Mutating an antibody Fv against glutamyl-tRNA synthetase

The starting design is an antibody Fv that the modelling cannot seat with any confidence on its target, a gammaproteobacterial glutamyl-tRNA synthetase (possibly a single domain of it). Every structure and binding call here is computed, and none is measured.

Target: MARQPLEVVRDKLAAISDWTAENVHHAIQATADELEVGMGKVGMPLRVAVTGVGQSPALDVTVHAIGKSRSVDRINKALAFIAEREGQAS

Starting design: VH: EVKLLESGPGLVAPSESLSITCTISGFSVTSYRVSWIRQPPGKGLEWLGVIRYKGITLFNSLFKSRLSITRDNSKSQVFLEMDSLQTDDTAMYYCAKQSAAGALDYWGQGTSVTVSS VL: EIVMTQSPKFMSTSIGDRVNITCKATQNVSSEVTWYQQKPGQSPQALIFLASKRHTGVPARFTGSGSGTDFTLTINNVKSEDLADYFCLQHYPGRMTFGSGTKLEIK

Computed backbone of the complex, before any changes:
């Protein structure tokens, strides 16, 4: 269930040229818009992927403070776990 | 079991269009991204484009004016169309599933297309 | 426009040897690199994804390393069945590109 939100938000975060909390927020919103889901469907899996927990300061500020490269790497780790489980399921 | 199978015309005359069908089982074409790749004789792999979840596409910039990727969700099929073929478009054409991690993890066996008079 | 420069183009090796194949990206692609093996007459098969993770069923003698721009596929203890072409793929968000390939010959 979290695969598509994580894939799309990772793509949009990686594409940010001016790394600001505002542009991180825009990337999260654009992900929700593209997938036609609520912000929570994107925010919760992203928060867990980048922080390891379901609670944190404001997500856009948190992701901004972590940095683009580290955030993308953490999202990729979550996606690798999902890919392994999906390979087993198919 | 994930399977992809390409079906194409085999032989195409120069300046004509190519249409290839990727028939898919074992995953939903609306849940995973599907890419097209080709391999000309004696050359490497060339990524052509991808169709994403809501039908959004992205193409290799060298081919974008000639390419179309569409799908039929009810038949579990993805289509590649390429216009204005020339002899250097002769290649093996593949469709491939993209994993959550972004890899092309399952490939079809490919279909050979020769562009010749 | 990310170019993947792969080397070597050709390598001849003996059973039991260690082989390194490299790909260099023109831009930072994080760990978004997958390595493929293509045996004669077959479609490519994924070996290593996310630069270093072995795909299901891939023997431990295949390892991947690197991040950013420099990536290496290592084949330890080469076996006769490793006769193949090898390709890297970058799949950083946006358009994908393959390396030009490495033909591995086994003496």
């Amino acid at each position: 269930m979290a695969r598509q939100p994580l894939e799309v938000v990772r793509d949009k975060l990686a594409a940010i040229s001016d790394w600001t909390a505002e542009n991180v927020h825009h990337a999260i919103q654009a992900t929700a818009d593209e997938l036609e889901v609520g912000m929570g469907k994107v925010g919760m899996p992203l928060r867990v992927a980048v922080t390891g927990v379901g609670q944190s300061p404001a997500l856009d500020v948190t992701v901004h403070a972590i940095g683009k490269s580290r955030s993308v790497d953490r999202i990729n780790k979550a996606l690798a776990f999902i890919a392994e489980r999906e390979g087993q399921a198919s | 079991e994930v399977k992809l199978l390409e079906s194409g015309p085999g032989l195409v005359a120069p300046s004509e269009s190519l249409s290839i069908t990727c028939t898919i089982s074992g995953f939903s074409v609306t849940s995973y991204r599907v890419s097209w790749i080709r391999q000309p004789p004696g050359k490497g792999l060339e990524w052509l484009g991808v169709i994403r979840y809501k039908g959004i596409t992205l193409f290799n910039s060298l081919f974008k004016s000639r390419l179309s990727i569409t799908r039929d969700n009810s038949k579990s099929q993805v289509f590649l169309e390429m216009d204005s073929l020339q002899t250097d478009d002769t290649a093996m054409y593949y469709c491939a599933k993209q994993s959550a991690a972004g890899a092309l993890d399952y490939w079809g066996q490919g279909t050979s297309v020769t562009v010749s008079s | 426009e990310i170019v993947m420069t792969q080397s070597p183009k050709f390598m001849s090796t003996s059973i039991g040897d260690r082989v390194n194949i490299t790909c260099k990206a023109t831009q930072n692609v994080s760990s978004e690199v997958t390595w493929y093996q293509q045996k004669p007459g077959q479609s490519p098969q994924a070996l290593i994804f996310l630069a270093s993770k072995r795909h299901t069923g891939v023997p431990a003698r295949f390892t991947g390393s690197g991040s950013g721009t420099d990536f290496t596929l290592t084949i330890n203890n080469v076996k006769s069945e490793d006769l193949a072409d090898y390709f890297c793929l970058q799949h950083y968000p946006g358009r994908m590109t393959f390396g030009s390939g490495t033909k591995l010959e086994i003496k």

Residues are numbered sequentially along each chain, without an antibody numbering scheme. Each step mutates the working design, meaning the best so far, and is judged against it.

1. Heavy-chain R52Y trades a positive charge in CDR-H2 for an aromatic ring. With the pose unsettled, Arg52 has no assignable partner. Grafting the mutation onto the starting design is predicted to loosen its grip, so Arg52 stays. The variant is also unplaced, leaving no contacts to explain the loss.

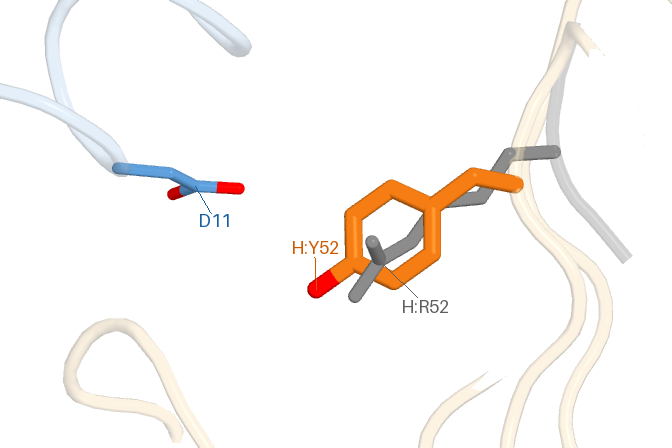
Heavy-chain R52Y near target Asp11, with the old side chain gray, the new one orange and target residues blue. Throughout, dashed lines are the polar contacts of just the one model drawn; a bond that most other predictions lack is treated as absent in the text.

2. Light-chain Y92A cuts a CDR-L3 tyrosine, whose contacts are likewise unknown, back to a methyl group. This is expected to lower affinity, and we keep Tyr92. The ring may offer useful surface, but without a reliable pose that is a guess.

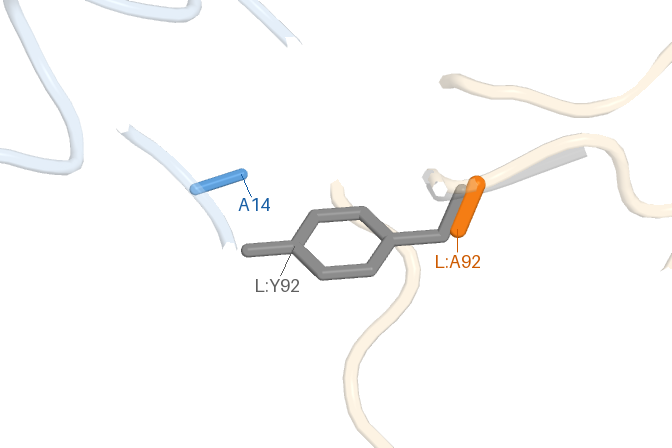
Light-chain Y92A near target Ala14.

3. Heavy-chain Y32W enlarges a CDR-H1 aromatic that has no defined partner and removes its hydroxyl. The predicted call is worse, so Tyr32 remains. The Fv still finds no convincing position, and I cannot tell whether the added bulk or the missing hydroxyl matters.

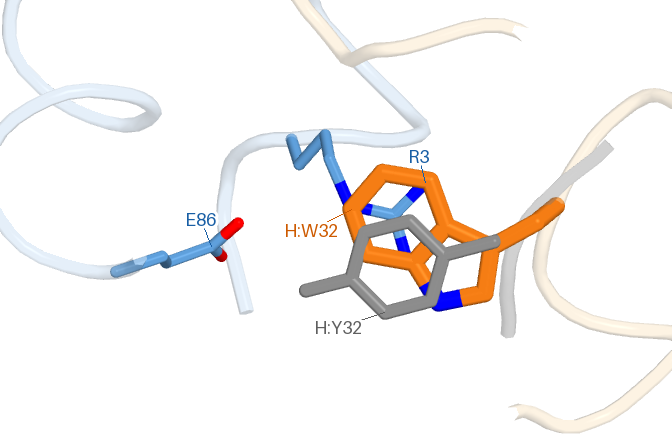
Heavy-chain Y32W near target Arg3 and Glu86.

4. Heavy-chain A101T adds a methyl and a hydroxyl in CDR-H3, where the alanine has no contacts we can trust. The way I read the prediction, this is a gain for binding, and it becomes the working design. The Fv now has a credible pose, with Thr101 against Leu79 and Ala80 on a target helix. A small branched side chain probably fills this nonpolar patch better than alanine does.

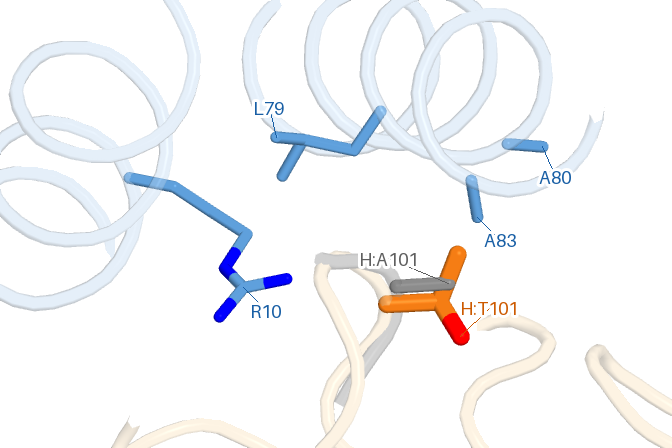
Heavy-chain A101T with target Arg10, Leu79, Ala80 and Ala83.

5. Light-chain H55F puts a nonpolar ring in CDR-L2, replacing a histidine with no consistent target contact. Adding it to the working design improves the modelled grip, and we carry it forward. Phe55 has no persistent contact either, and heavy-chain Thr101 loses touch with target Leu79. The contacts do not explain the gain, though phenylalanine might help support the loop.

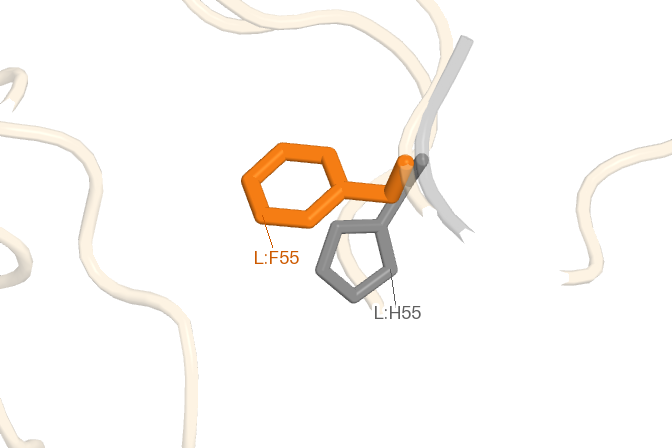
Light-chain H55F, with no target residue close enough to draw.

6. Light-chain Y92R places a flexible, positive side chain where the tyrosine now rests against target Ala14. It is expected to lower affinity sharply and is dropped. Arg92 still reaches Ala14, and light-chain Leu50 picks up target Asn76, but heavy-chain Ser31 loses its backbone hydrogen bond to target Gln4. Since alanine also fared poorly, I suspect this spot favors a broad, uncharged ring.

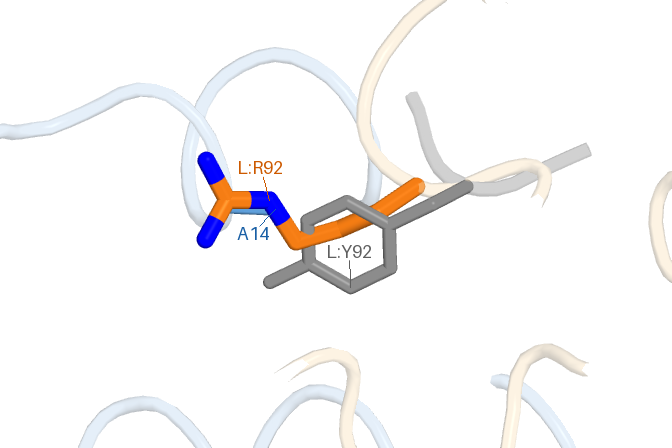
Light-chain Y92R beside target Ala14.

7. Heavy-chain S31T adds a methyl to a CDR-H1 serine that makes backbone hydrogen bonds with target Arg3 and Gln4. The computed call is far worse, and we keep the serine. The variant can no longer be placed reliably. Branching so close to the main chain may crowd the target or shift the backbone those bonds depend on.

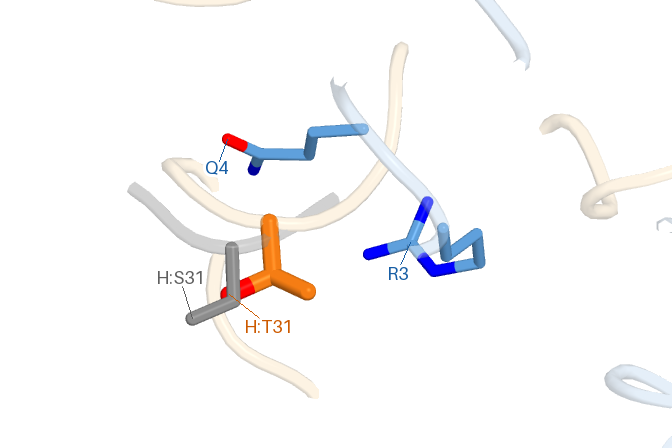
Heavy-chain S31T beside target Arg3 and Gln4.

8. Heavy-chain Y32I substitutes a branched aliphatic group for a tyrosine that now lies against target Arg3 and hydrogen-bonds to Glu86. As I see it, the prediction is a large loss for binding, so Tyr32 stays. The pose becomes uncertain. Neither isoleucine nor the earlier tryptophan offers tyrosine's combination of a flat ring and a hydroxyl at its tip, which plausibly serves both target residues at once.

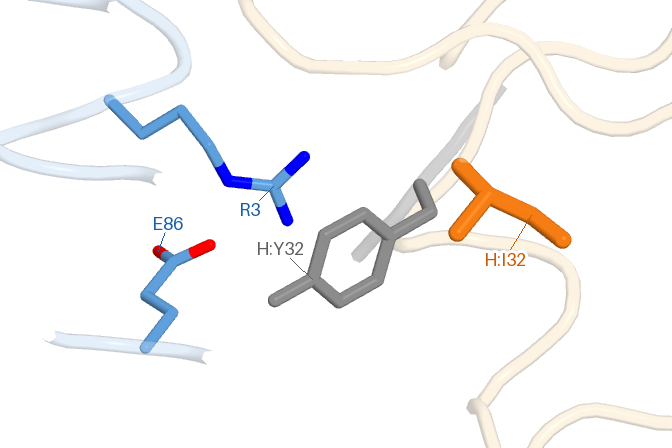
Heavy-chain Y32I beside target Arg3 and Glu86.

9. Heavy-chain R33E reverses a charge in CDR-H1. Arg33 forms salt bridges with target Glu7 and Asp11, while also sitting near the like-charged Arg10. Grafting in the glutamate greatly loosens the predicted grip, and we discard it. No dependable pose survives. Glutamate would face acidic partners, and that repulsion likely outweighs any attraction to Arg10.

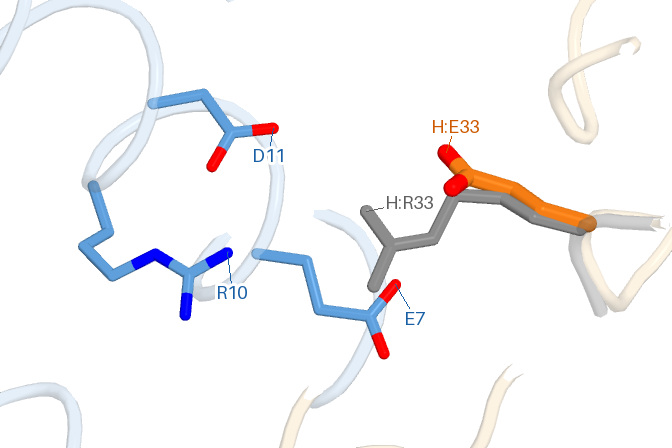
Heavy-chain R33E, laid onto the earlier design's pose, with target Glu7, Arg10 and Asp11.

10. Heavy-chain T101D puts a carboxylate in place of the CDR-H3 threonine that touches target Ala80. The mutation is expected to cut affinity substantially, so Thr101 is retained. Again the model cannot settle on a placement. Aspartate is about threonine's size, but pressing a charge against a nonpolar patch probably costs it water without compensation, and target Glu84 is nearby.

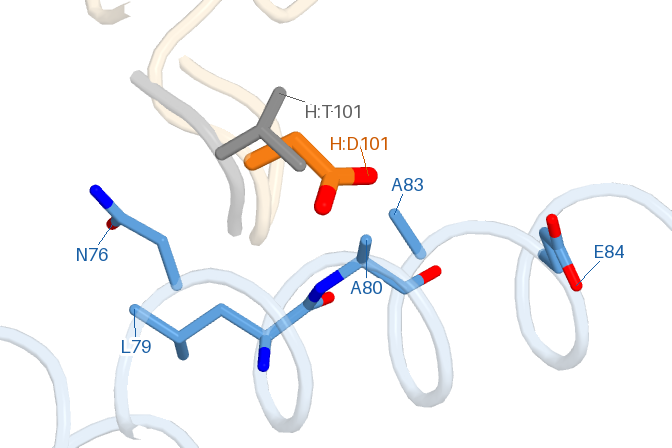
Heavy-chain T101D, laid onto the earlier design's pose, with target Asn76, Leu79, Ala80, Ala83 and Glu84.

11. Light-chain P93G removes a rigid CDR-L3 proline that sits against target Asp11 and Ala14. The predicted call is far better, and Gly93 joins the working design. Glycine only grazes those residues, but the heavy chain adjusts: Arg33 now also lies against target Glu7, and Thr101 gains a backbone hydrogen bond to target Arg10. On the other side of the ledger, heavy-chain Arg52 approaches the like-charged target Lys12, and heavy-chain Lys54 loses its salt bridge to target Glu36. My inference is that less bulk or more flexibility lets the Fv seat better.

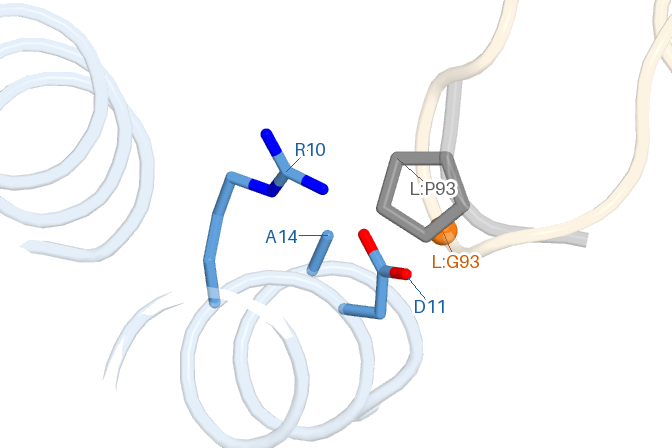
Light-chain P93G with target Arg10, Asp11 and Ala14.

12. Heavy-chain D105E lengthens a CDR-H3 aspartate that just brushes target Gln88. To my eye, the prediction makes this a non-event for binding, and we stay with Asp105. Glutamate holds no lasting contact. The position seems too peripheral for an extra methylene to matter.

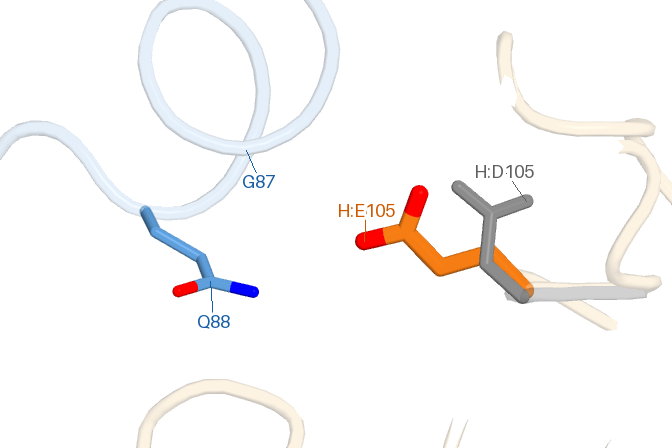
Heavy-chain D105E near target Gly87 and Gln88.

13. Light-chain Y92E brings a negative charge to the position where tyrosine meets target Ala14. Putting it into the working design badly weakens the modelled grip, so it is set aside. Confidence in the pose is lost. With alanine, arginine and glutamate all trailing tyrosine, the likeliest reading is that neither truncation nor either charge can stand in for the ring.

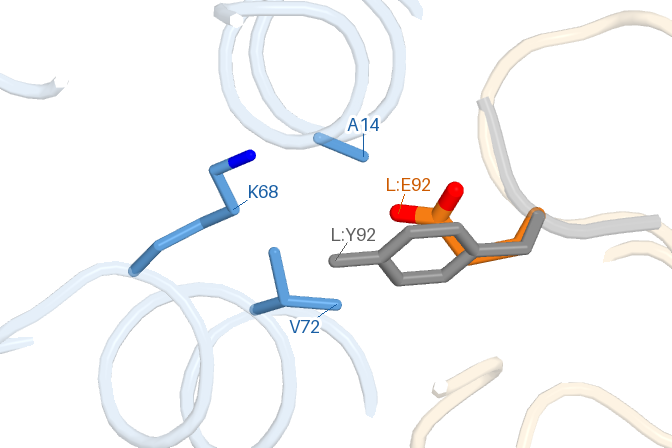
Light-chain Y92E, laid onto the earlier design's pose, with target Ala14, Lys68 and Val72.

14. Light-chain N28L makes a CDR-L1 residue hydrophobic, where the asparagine only skims target Ser69. This is expected to leave affinity about intact, and Asn28 stays. Leucine finds no regular partner. Heavy-chain Ala100 gains a backbone hydrogen bond to target Arg10, light-chain Glu32 shifts its packing from target Asn76 to Val72, and light-chain Leu50 leaves target Ala80. These changes may simply cancel.

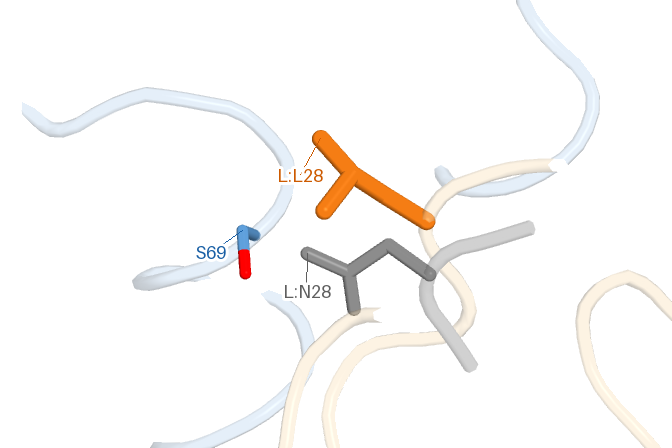
Light-chain N28L near target Ser69.

15. Light-chain T56N alters a CDR-L2 threonine that hydrogen-bonds to the backbone of the target's tail, Gly87 through Ser90, including a main-chain-to-main-chain bond with Gln88. The computed call is no real difference, so Thr56 is kept. Asn56 preserves that bond and those to the Gly87 and Ser90 backbone. It also lies against Gln88 and Ala89 and makes a further hydrogen bond to Ser90, while heavy-chain Thr101 loses its contact with target Leu79. Either small polar residue apparently suits the tail.

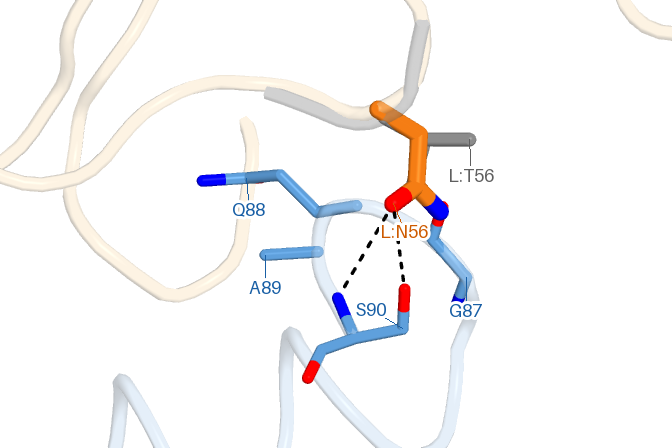
Light-chain T56N with target Gly87, Gln88, Ala89 and Ser90.

The best design overall is the one from step 11, carrying heavy-chain A101T and light-chain H55F and P93G. It is predicted to bind far better than the start, with a confidently modelled interface.

Final design: VH: EVKLLESGPGLVAPSESLSITCTISGFSVTSYRVSWIRQPPGKGLEWLGVIRYKGITLFNSLFKSRLSITRDNSKSQVFLEMDSLQTDDTAMYYCAKQSATGALDYWGQGTSVTVSS VL: EIVMTQSPKFMSTSIGDRVNITCKATQNVSSEVTWYQQKPGQSPQALIFLASKRFTGVPARFTGSGSGTDFTLTINNVKSEDLADYFCLQHYGGRMTFGSGTKLEIK

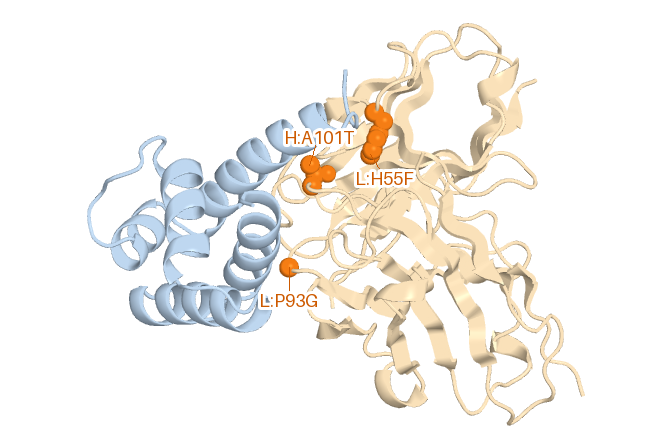
The whole final complex, with the target pale blue, the binder pale orange and side chains that differ from the start as orange spheres.

On the target's N-terminal helix, the predictions favor heavy-chain Ser31 bonding through the backbone to Arg3, heavy-chain Tyr32 spanning Arg3 and Glu86, and a positive heavy-chain Arg33 facing Glu7 and Asp11. Near target Ala14, they favor tyrosine at light-chain 92 with glycine beside it at 93. Heavy-chain Arg52 pairs with target Glu34 in the final model, while heavy-chain Tyr53 and light-chain Glu32 make further polar contacts that no step tests.

Against target Leu79 and Ala80, the predictions favor a small, uncharged threonine at heavy-chain 101. Along the target's tail, they favor phenylalanine at light-chain 55, which meets Gln88 in the final model, and a small hydrogen-bonding residue at light-chain 56. Heavy-chain 105 and light-chain 28 tolerate the mutations tried.

The predictions argue against acids at heavy-chain 33 or 101, branching at heavy-chain 31, tyrosine at heavy-chain 52, and giving up the tyrosines at heavy-chain 32 or light-chain 92.